Nanobody side chains at a site on a DUF5655 domain-containing protein

The site on the DUF5655 domain-containing protein of Pedobacter quisquiliarum posed a mixed chemical problem. A loop near the N-terminus offered backbone groups for hydrogen bonding, while a neighboring helix placed nonpolar side chains close to acidic ones, which are costly to remove from water. All structures and binding effects described here were computed, and experiments would be needed to confirm them.

Target sequence: MTNMVFNDPQLAEFLSRKSAHSKLLLAHLVSAFDEIGEVHVHATKTMVGFRRRRNFAYIIQFGKGFIDFLLPFKEPFEDNLCFRKISQLPGEQTYNHHIRIMAAEDINEEVRFYMQKAYGLAD

Starting nanobody (VHH), numbered sequentially along the chain: QVQLQESGGGLVQAGGSLRLSCAASGSDFRPKRMGWYRQAPGKQRELVAVIVAIFETYADSVKGRFTISRDNAKNTVYLQMDSLRPEDTAVYYCNAKESYFSPEDYWGQGTQVTVSS

Computed backbone of the complex, before any changes:
Amino acid sequence: MTNMVFNDPQLAEFLSRKSAHSKLLLAHLVSAFDEIGEVHVHATKTMVGFRRRRNFAYIIQFGKGFIDFLLPFKEPFEDNLCFRKISQLPGEQTYNHHIRIMAAEDINEEVRFYMQKAYGLAD
Amino acid sequence: QVQLQESGGGLVQAGGSLRLSCAASGSDFRPKRMGWYRQAPGKQRELVAVIVAIFETYADSVKGRFTISRDNAKNTVYLQMDSLRPEDTAVYYCNAKESYFSPEDYWGQGTQVTVSS
């Protein structure tokens, strides 16, 4: 059963062209954040954002079989297997930590730890 | 203690409508996922509809005829059932989960819906 009906018009429009699998991965990521706390999910022109008082996570790409999301922090957390890359915005102290999710189990304990850290910093 | 209380079931002729309600009680219980399941005699319990903050889902057999909604202030989920068919006859159970994919379920006692031809 996969008859998802999104209730926010901007989110529904953004997701209308995305694969069923990537929308299922979004549902898994949202479910994981819901276990941490209250999260507002919204679409921009190019991304899906996760917000408390401010945005603390973004899905930057919906592929056919994956989603890529990022967690911005003020320091790089090097030597963590869950991050496929860490990029720094030019002229800024923000480090974008990139995670690729291809299946529900990719949202593992390490990923959840950093999701919780990002959520806590956005208070 | 979490309790789910269904209401609104009954006997209705085919083509008719019913509205089910399920109130969740427990002072701090605010599940992110609420939904409806049903079980016909001799069949396994099946998912009918689910609602979370960003989306709803429906079984193929009820799509276009049933509408799930919720009132967060009352901590209550509704199922509007239109164009009812005899095959919709079942006990309807309210279900709640902390989040969409949480493993633990909370269940109501069920309400009977009987659709006569």
């Amino acid at each position: 059963m996969t008859n998802m009906v999104f209730n926010d018009p901007q989110l529904a429009e953004f997701l209308s062209r995305k694969s069923a699998h990537s929308k299922l991965l979004l549902a898994h990521l949202v479910s994981a954040f819901d276990e941490i706390g209250e999260v507002h999910v919204h679409a921009t022109k190019t991304m899906v954002g996760f917000r408390r008082r401010r945005n603390f996570a973004y899905i930057i790409q919906f592929g056919k079989g994956f989603i890529d999301f990022l967690l911005p922090f003020k320091e790089p957390f090097e030597d963590n297997l869950c991050f496929r890359k860490i990029s720094q915005l030019p002229g800024e102290q923000t480090y974008n930590h990139h995670i690729r999710i291809m299946a529900a189990e990719d949202i593992n304990e390490e990923v959840r730890f950093y999701m919780q850290k990002a959520y806590g910093l956005a208070d | 203690q979490v309790q789910l209380q269904e209401s609104g079931g009954g006997l209705v002729q085919a083509g008719g409508s019913l509205r089910l309600s399920c109130a969740a009680s427990g002072s701090d219980f605010r599940p992110k996922r609420m939904g409806w399941y049903r079980q016909a005699p001799g069949k396994q319990r099946e998912l009918v509809a689910v609602i979370v903050a960003i989306f709803e889902t429906y079984a193929d057999s009820v799509k276009g005829r049933f509408t799930i909604s919720r009132d967060n202030a009352k901590n209550t989920v509704y199922l509007q059932m239109d164009s009812l068919r005899p095959e919709d006859t079942a006990v309807y159970y309210c279900n709640a989960k902390e989040s969409y994919f949480s493993p633990e379920d909370y269940w109501g006692q069920g309400t009977q819906v009987t659709v006569s031809s």

Initially, the binder's CDR2 ran along target residues N3 to N7, with binder I54 and F55 resting against nonpolar side chains. Binder K32 in CDR1, and S99 and F101 in CDR3, met the target helix.

Round 1. V52N in CDR2 and F101Y in CDR3 sent computed binding sharply down from the starting design, which remained the current lead. Binder V52 had only grazed target N7, while F101 had lain against target A27, H28 and S31. Both edits added polarity, but the variant could not be placed reliably, and neither could be blamed alone.

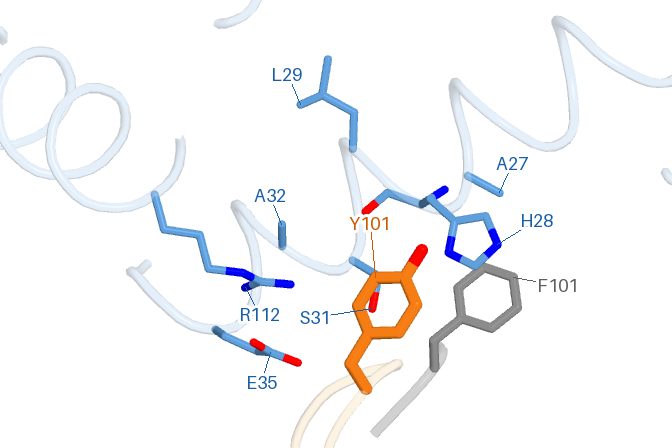
F101Y, overlaid on the earlier pose near target A27, H28 and S31, with the old side chain gray, the new one orange and target residues blue. Only one of the repeated predictions is pictured each time, with dashes for its possible hydrogen bonds; the discussion ignores those that don't recur across predictions.

Round 2. With T57M and Y58F in CDR2, computed binding went down. Methionine touched target M1 and M4, where threonine had touched N3 and M4. Phenylalanine retained a backbone hydrogen bond to target N3 and reached V5, while binder S99 lost its packing against target S31. These small exchanges did not clearly explain the decline.

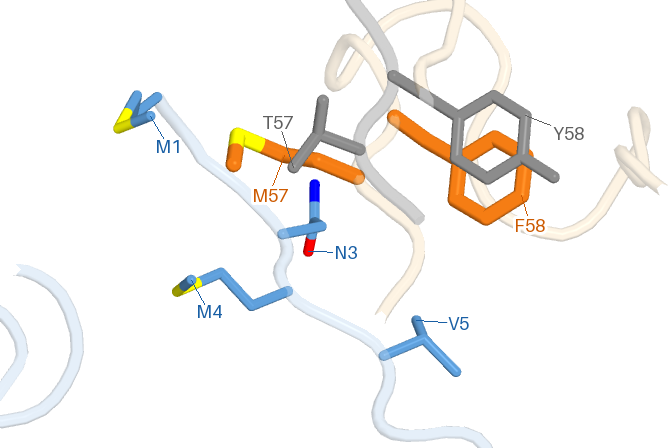
T57M and Y58F beside target M1, N3, M4 and V5.

Round 3. V52Y in CDR2 and S99V in CDR3 raised computed binding, and both entered the current lead. Tyrosine hydrogen-bonded to target D34, which a valine side chain cannot do. Binder V99 gave up serine's hydrogen bonds to target S31 and E35 and settled against D34 and E35. Binder K32 also traded its bond to the backbone of target D34 for a salt bridge. Fuller engagement of this acidic patch probably helped, although the two edits were not separated.

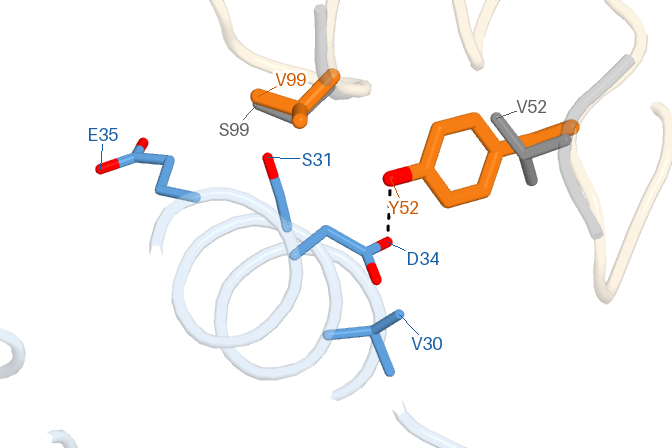
V52Y and S99V with target V30, S31, D34 and E35.

Round 4. T57M alone left computed binding about level and was not kept. The longer side chain preserved contact with target M4 and added T2, suggesting that extra contact with this end of the target was worth little.

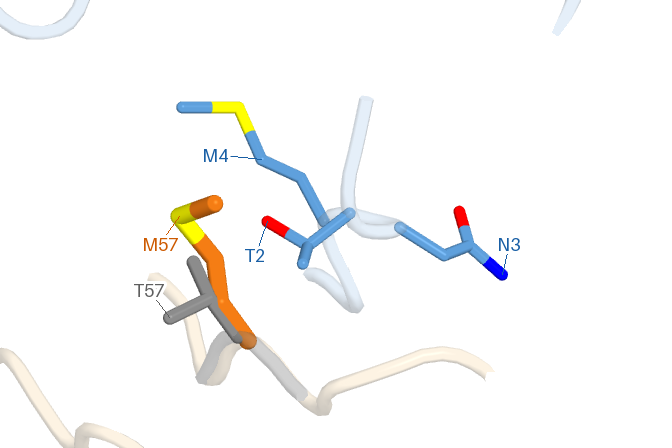
T57M next to target T2, N3 and M4.

Round 5. Pairing Y58F with Y100E in CDR3 drove computed binding far down. Binder Y58 and Y100 had bonded through their backbones to target N3 and S31, respectively, and the variant had no dependable pose. A carboxylate near the acidic helix may have been unfavorable, as may the loss of the ring at position 100.

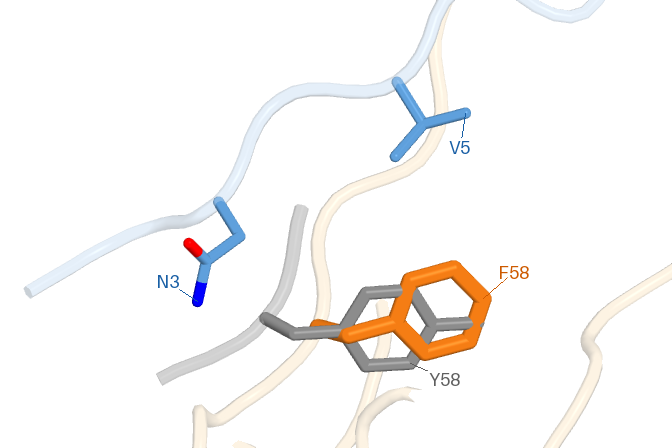
Y58F with target N3 and V5.

Round 6. After Y52F and Y100I, computed binding fell steeply. Phenylalanine lacked the hydroxyl with which binder Y52 could bond to target D34, and isoleucine put a branched side chain where the binder backbone met target S31. With no trustworthy complex, the cost of each remained unknown.

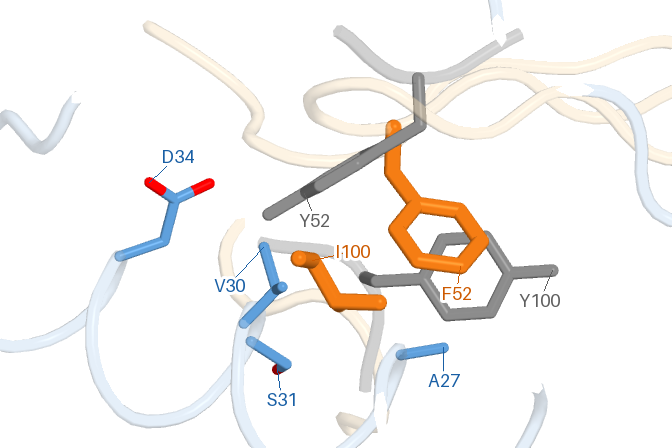
Y52F and Y100I near target A27, V30, S31 and D34.

Round 7. A53N in CDR2, together with Y100D, lowered computed binding greatly. The original residues had made backbone hydrogen bonds to target N7 and S31. Either replacement could in principle have kept its bond, so these contacts did not explain why the binding mode became uncertain.

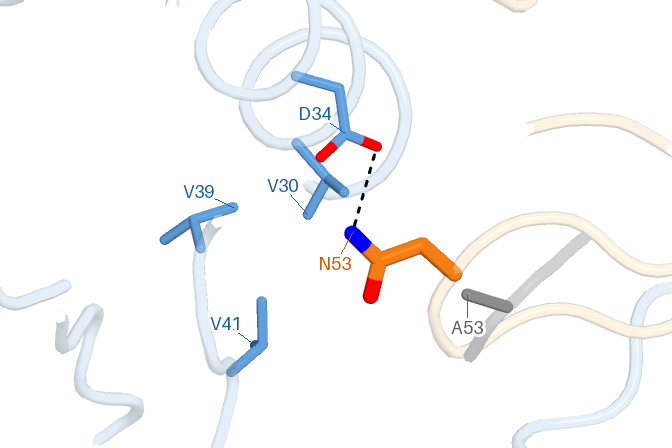
A53N among target V30, D34, V39 and V41.

Round 8. The CDR2 edits Y52E and Y58L brought a large drop in computed binding. Glutamate replaced a hydrogen-bond partner of target D34 with a like charge, making repulsion plausible. Leucine removed the ring from a residue whose backbone had held target N3, but the model was too uncertain to show whether that bond survived.

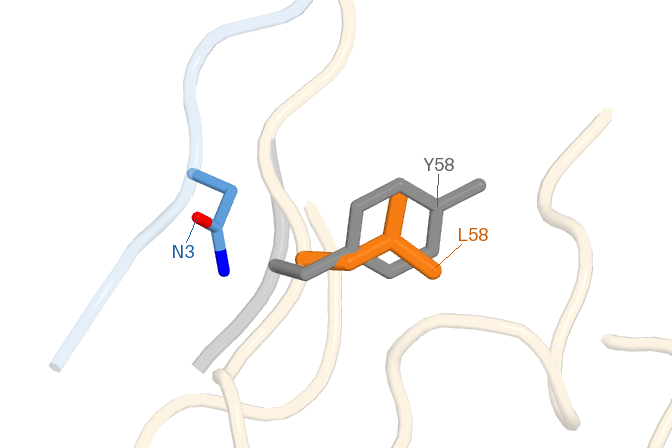
Y58L beside target N3.

Round 9. When I54V in CDR2 was combined with Y100R, computed binding went far down. Binder I54 had nestled among target L11, V30 and V41, a space that the shorter valine might fill poorly. Arginine offered a charge complementary to the acidic helix, near the bond from binder Y100 to target S31, yet no credible complex emerged.

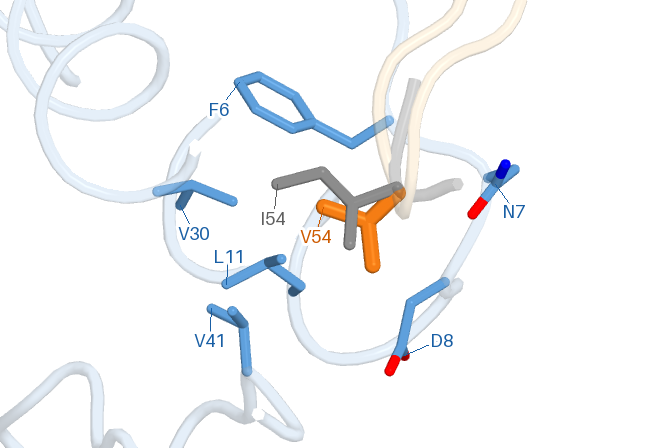
I54V surrounded by target F6, N7, L11, V30 and V41.

Round 10. A53H moved computed binding up and joined the current lead. Histidine kept alanine's backbone bond to target N7, and it both lay against target D34 and hydrogen-bonded to it. An imidazole ring can donate a hydrogen bond to a carboxylate, which likely contributed to the gain. Elsewhere, binder K32 regained its bond to the backbone of target D34, binder Y100 reached target M1, and binder F101 lost its packing against target S31.

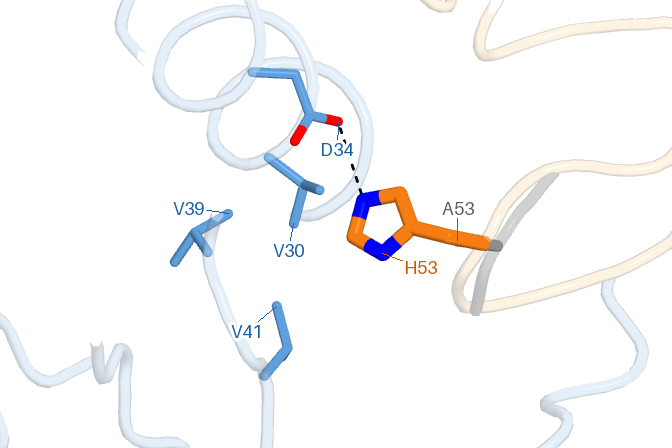
A53H among target V30, D34, V39 and V41.

Round 11. Following F101W, computed binding was essentially unchanged, and phenylalanine stayed. The larger ring kept contact with target A27 and H28 and spread to M1, L24 and S31. Meanwhile, binder H53 shifted its packing from target D34 to V30 and V39, and binder I54 lost target V30. The gains and losses may have cancelled.

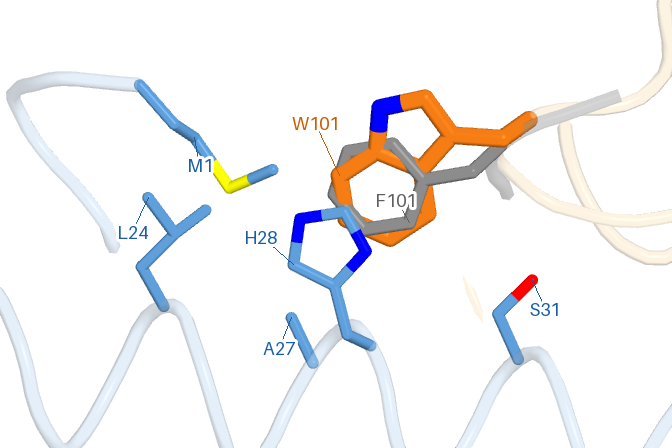
F101W with target M1, L24, A27, H28 and S31.

Round 12. Y52L and E56I, both in CDR2, cut computed binding severely. Leucine could not reproduce tyrosine's hydrogen bond to target D34. Binder E56 had paired with target V5 backbone to backbone, which gave no obvious reason to reject isoleucine, but the new contacts could not be established.

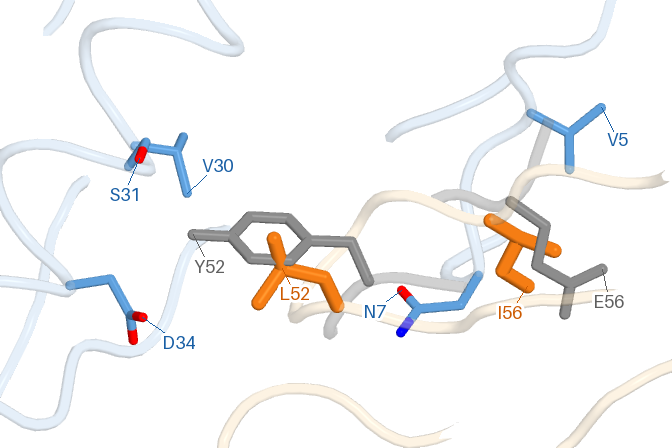
Y52L and E56I near target V5, N7, V30, S31 and D34.

Round 13. With the CDR3 edits V99N and Y100W, computed binding plunged. Binder V99 had rested against target D34 and E35, while Y100 had touched target M1 and bonded to S31. Asparagine's polarity or tryptophan's bulk may have disturbed the loop's fit, though no reliable structure was available to tell.

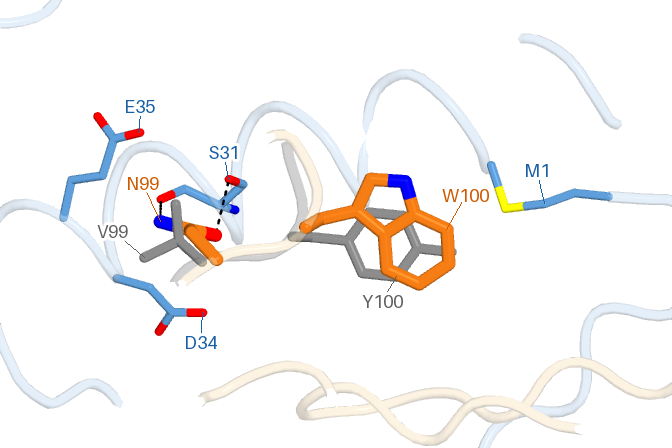
V99N and Y100W with target M1, S31, D34 and E35.

Round 14. Y52D by itself took computed binding far down. An aromatic hydrogen-bond donor to target D34 became a short acid, and the nanobody no longer had a well-defined placement. Position 52 therefore mattered on its own, plausibly through some mix of lost bulk, lost bonding and charge repulsion.

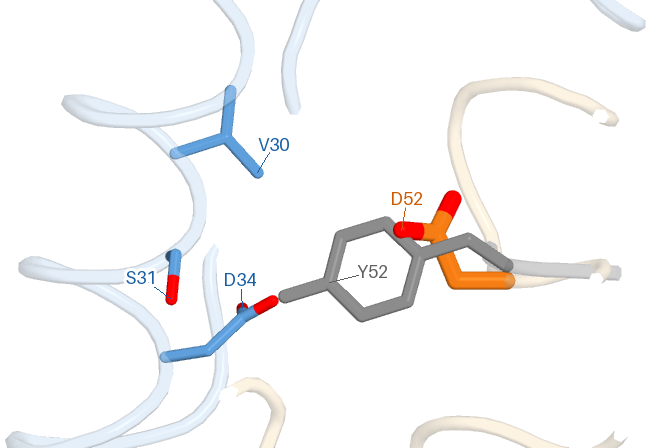
Y52D near target V30, S31 and D34.

Round 15. I54N and T57S in CDR2 produced a steep fall in computed binding. Binder I54 had contacted target V30 and V41, and T57 had touched target M1 in the current lead. A polar amide in that valine-lined space seemed the likelier cause, but the edits were paired and the resulting pose was doubtful.

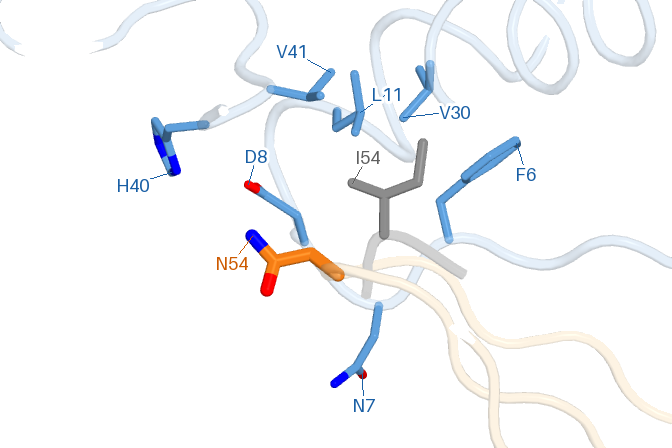
I54N surrounded by target F6, N7, L11, V30 and V41.

Round 16. With E56M and Y58F, computed binding went up, and both were carried into the current lead. Binder M56 kept the backbone pairing with target V5, and F58 made a backbone hydrogen bond to target N3, which Y58 had by then only brushed. Binder Y52 gained a backbone bond to target N7 and F101 again lay against target S31, while binder K32 lost its salt bridge. Less polar side chains may have seated CDR2 better, but Y58F had also appeared in unfavorable pairs, and neither edit could be credited alone.

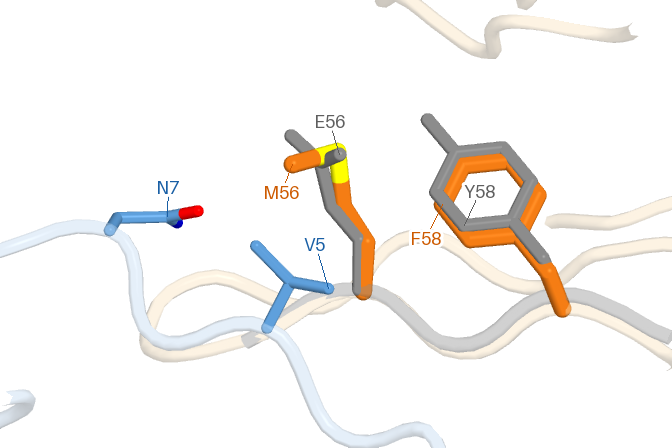
E56M and Y58F alongside target V5 and N7.

Round 17. Y100G pushed computed binding sharply down and was discarded. Binder Y100 had bonded to target S31 through its backbone, which glycine could also do, yet the variant found no convincing pose. Since every variant replacing this tyrosine fared poorly, its particular shape may have supported the conformation of CDR3.

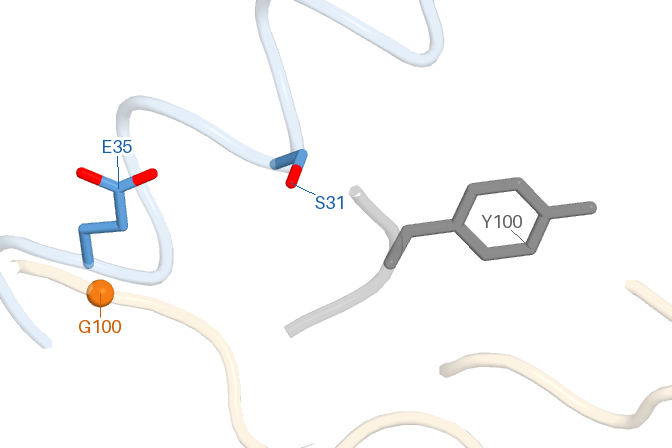
Y100G, overlaid on the earlier pose near target S31 and E35.

The best design overall came from round 16 and carried V52Y, A53H, E56M, Y58F and S99V. Its computed binding was far above that of the start, and its interface was predicted with confidence.

Final sequence: QVQLQESGGGLVQAGGSLRLSCAASGSDFRPKRMGWYRQAPGKQRELVAVIYHIFMTFADSVKGRFTISRDNAKNTVYLQMDSLRPEDTAVYYCNAKEVYFSPEDYWGQGTQVTVSS

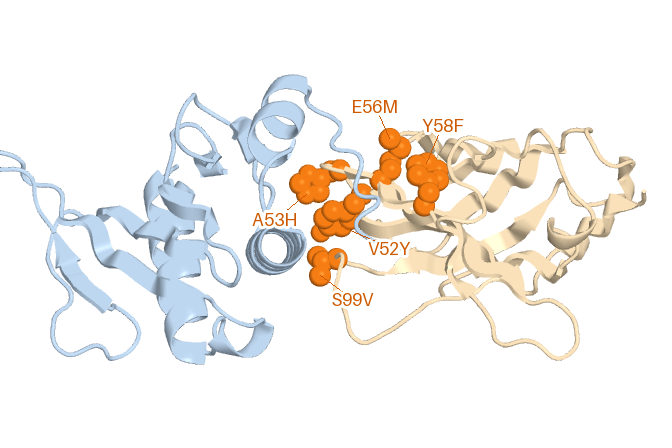
The final complex, with the target pale blue, the binder pale orange and side chains that differ from the start as orange spheres.

The predictions favored a binder that surrounded target D34 with hydrogen-bond donors, namely K32, Y52 and H53, with a compact V99 alongside. Nonpolar contact came from binder I54 against target V30 and V41, binder F55 against target M4, F6 and A27, and an aromatic ring at binder position 101 against the helix. The CDR2 backbone held target N3, V5 and N7, with methionine and phenylalanine favored as a pair at binder positions 56 and 58. Extra bulk at binder position 57 or 101 brought no predicted benefit. The clearest changes to avoid in the binder were aspartate at 52 and glycine at 100. Paired edits also argued, less directly, against other replacements of either tyrosine and against a smaller or polar residue at 54.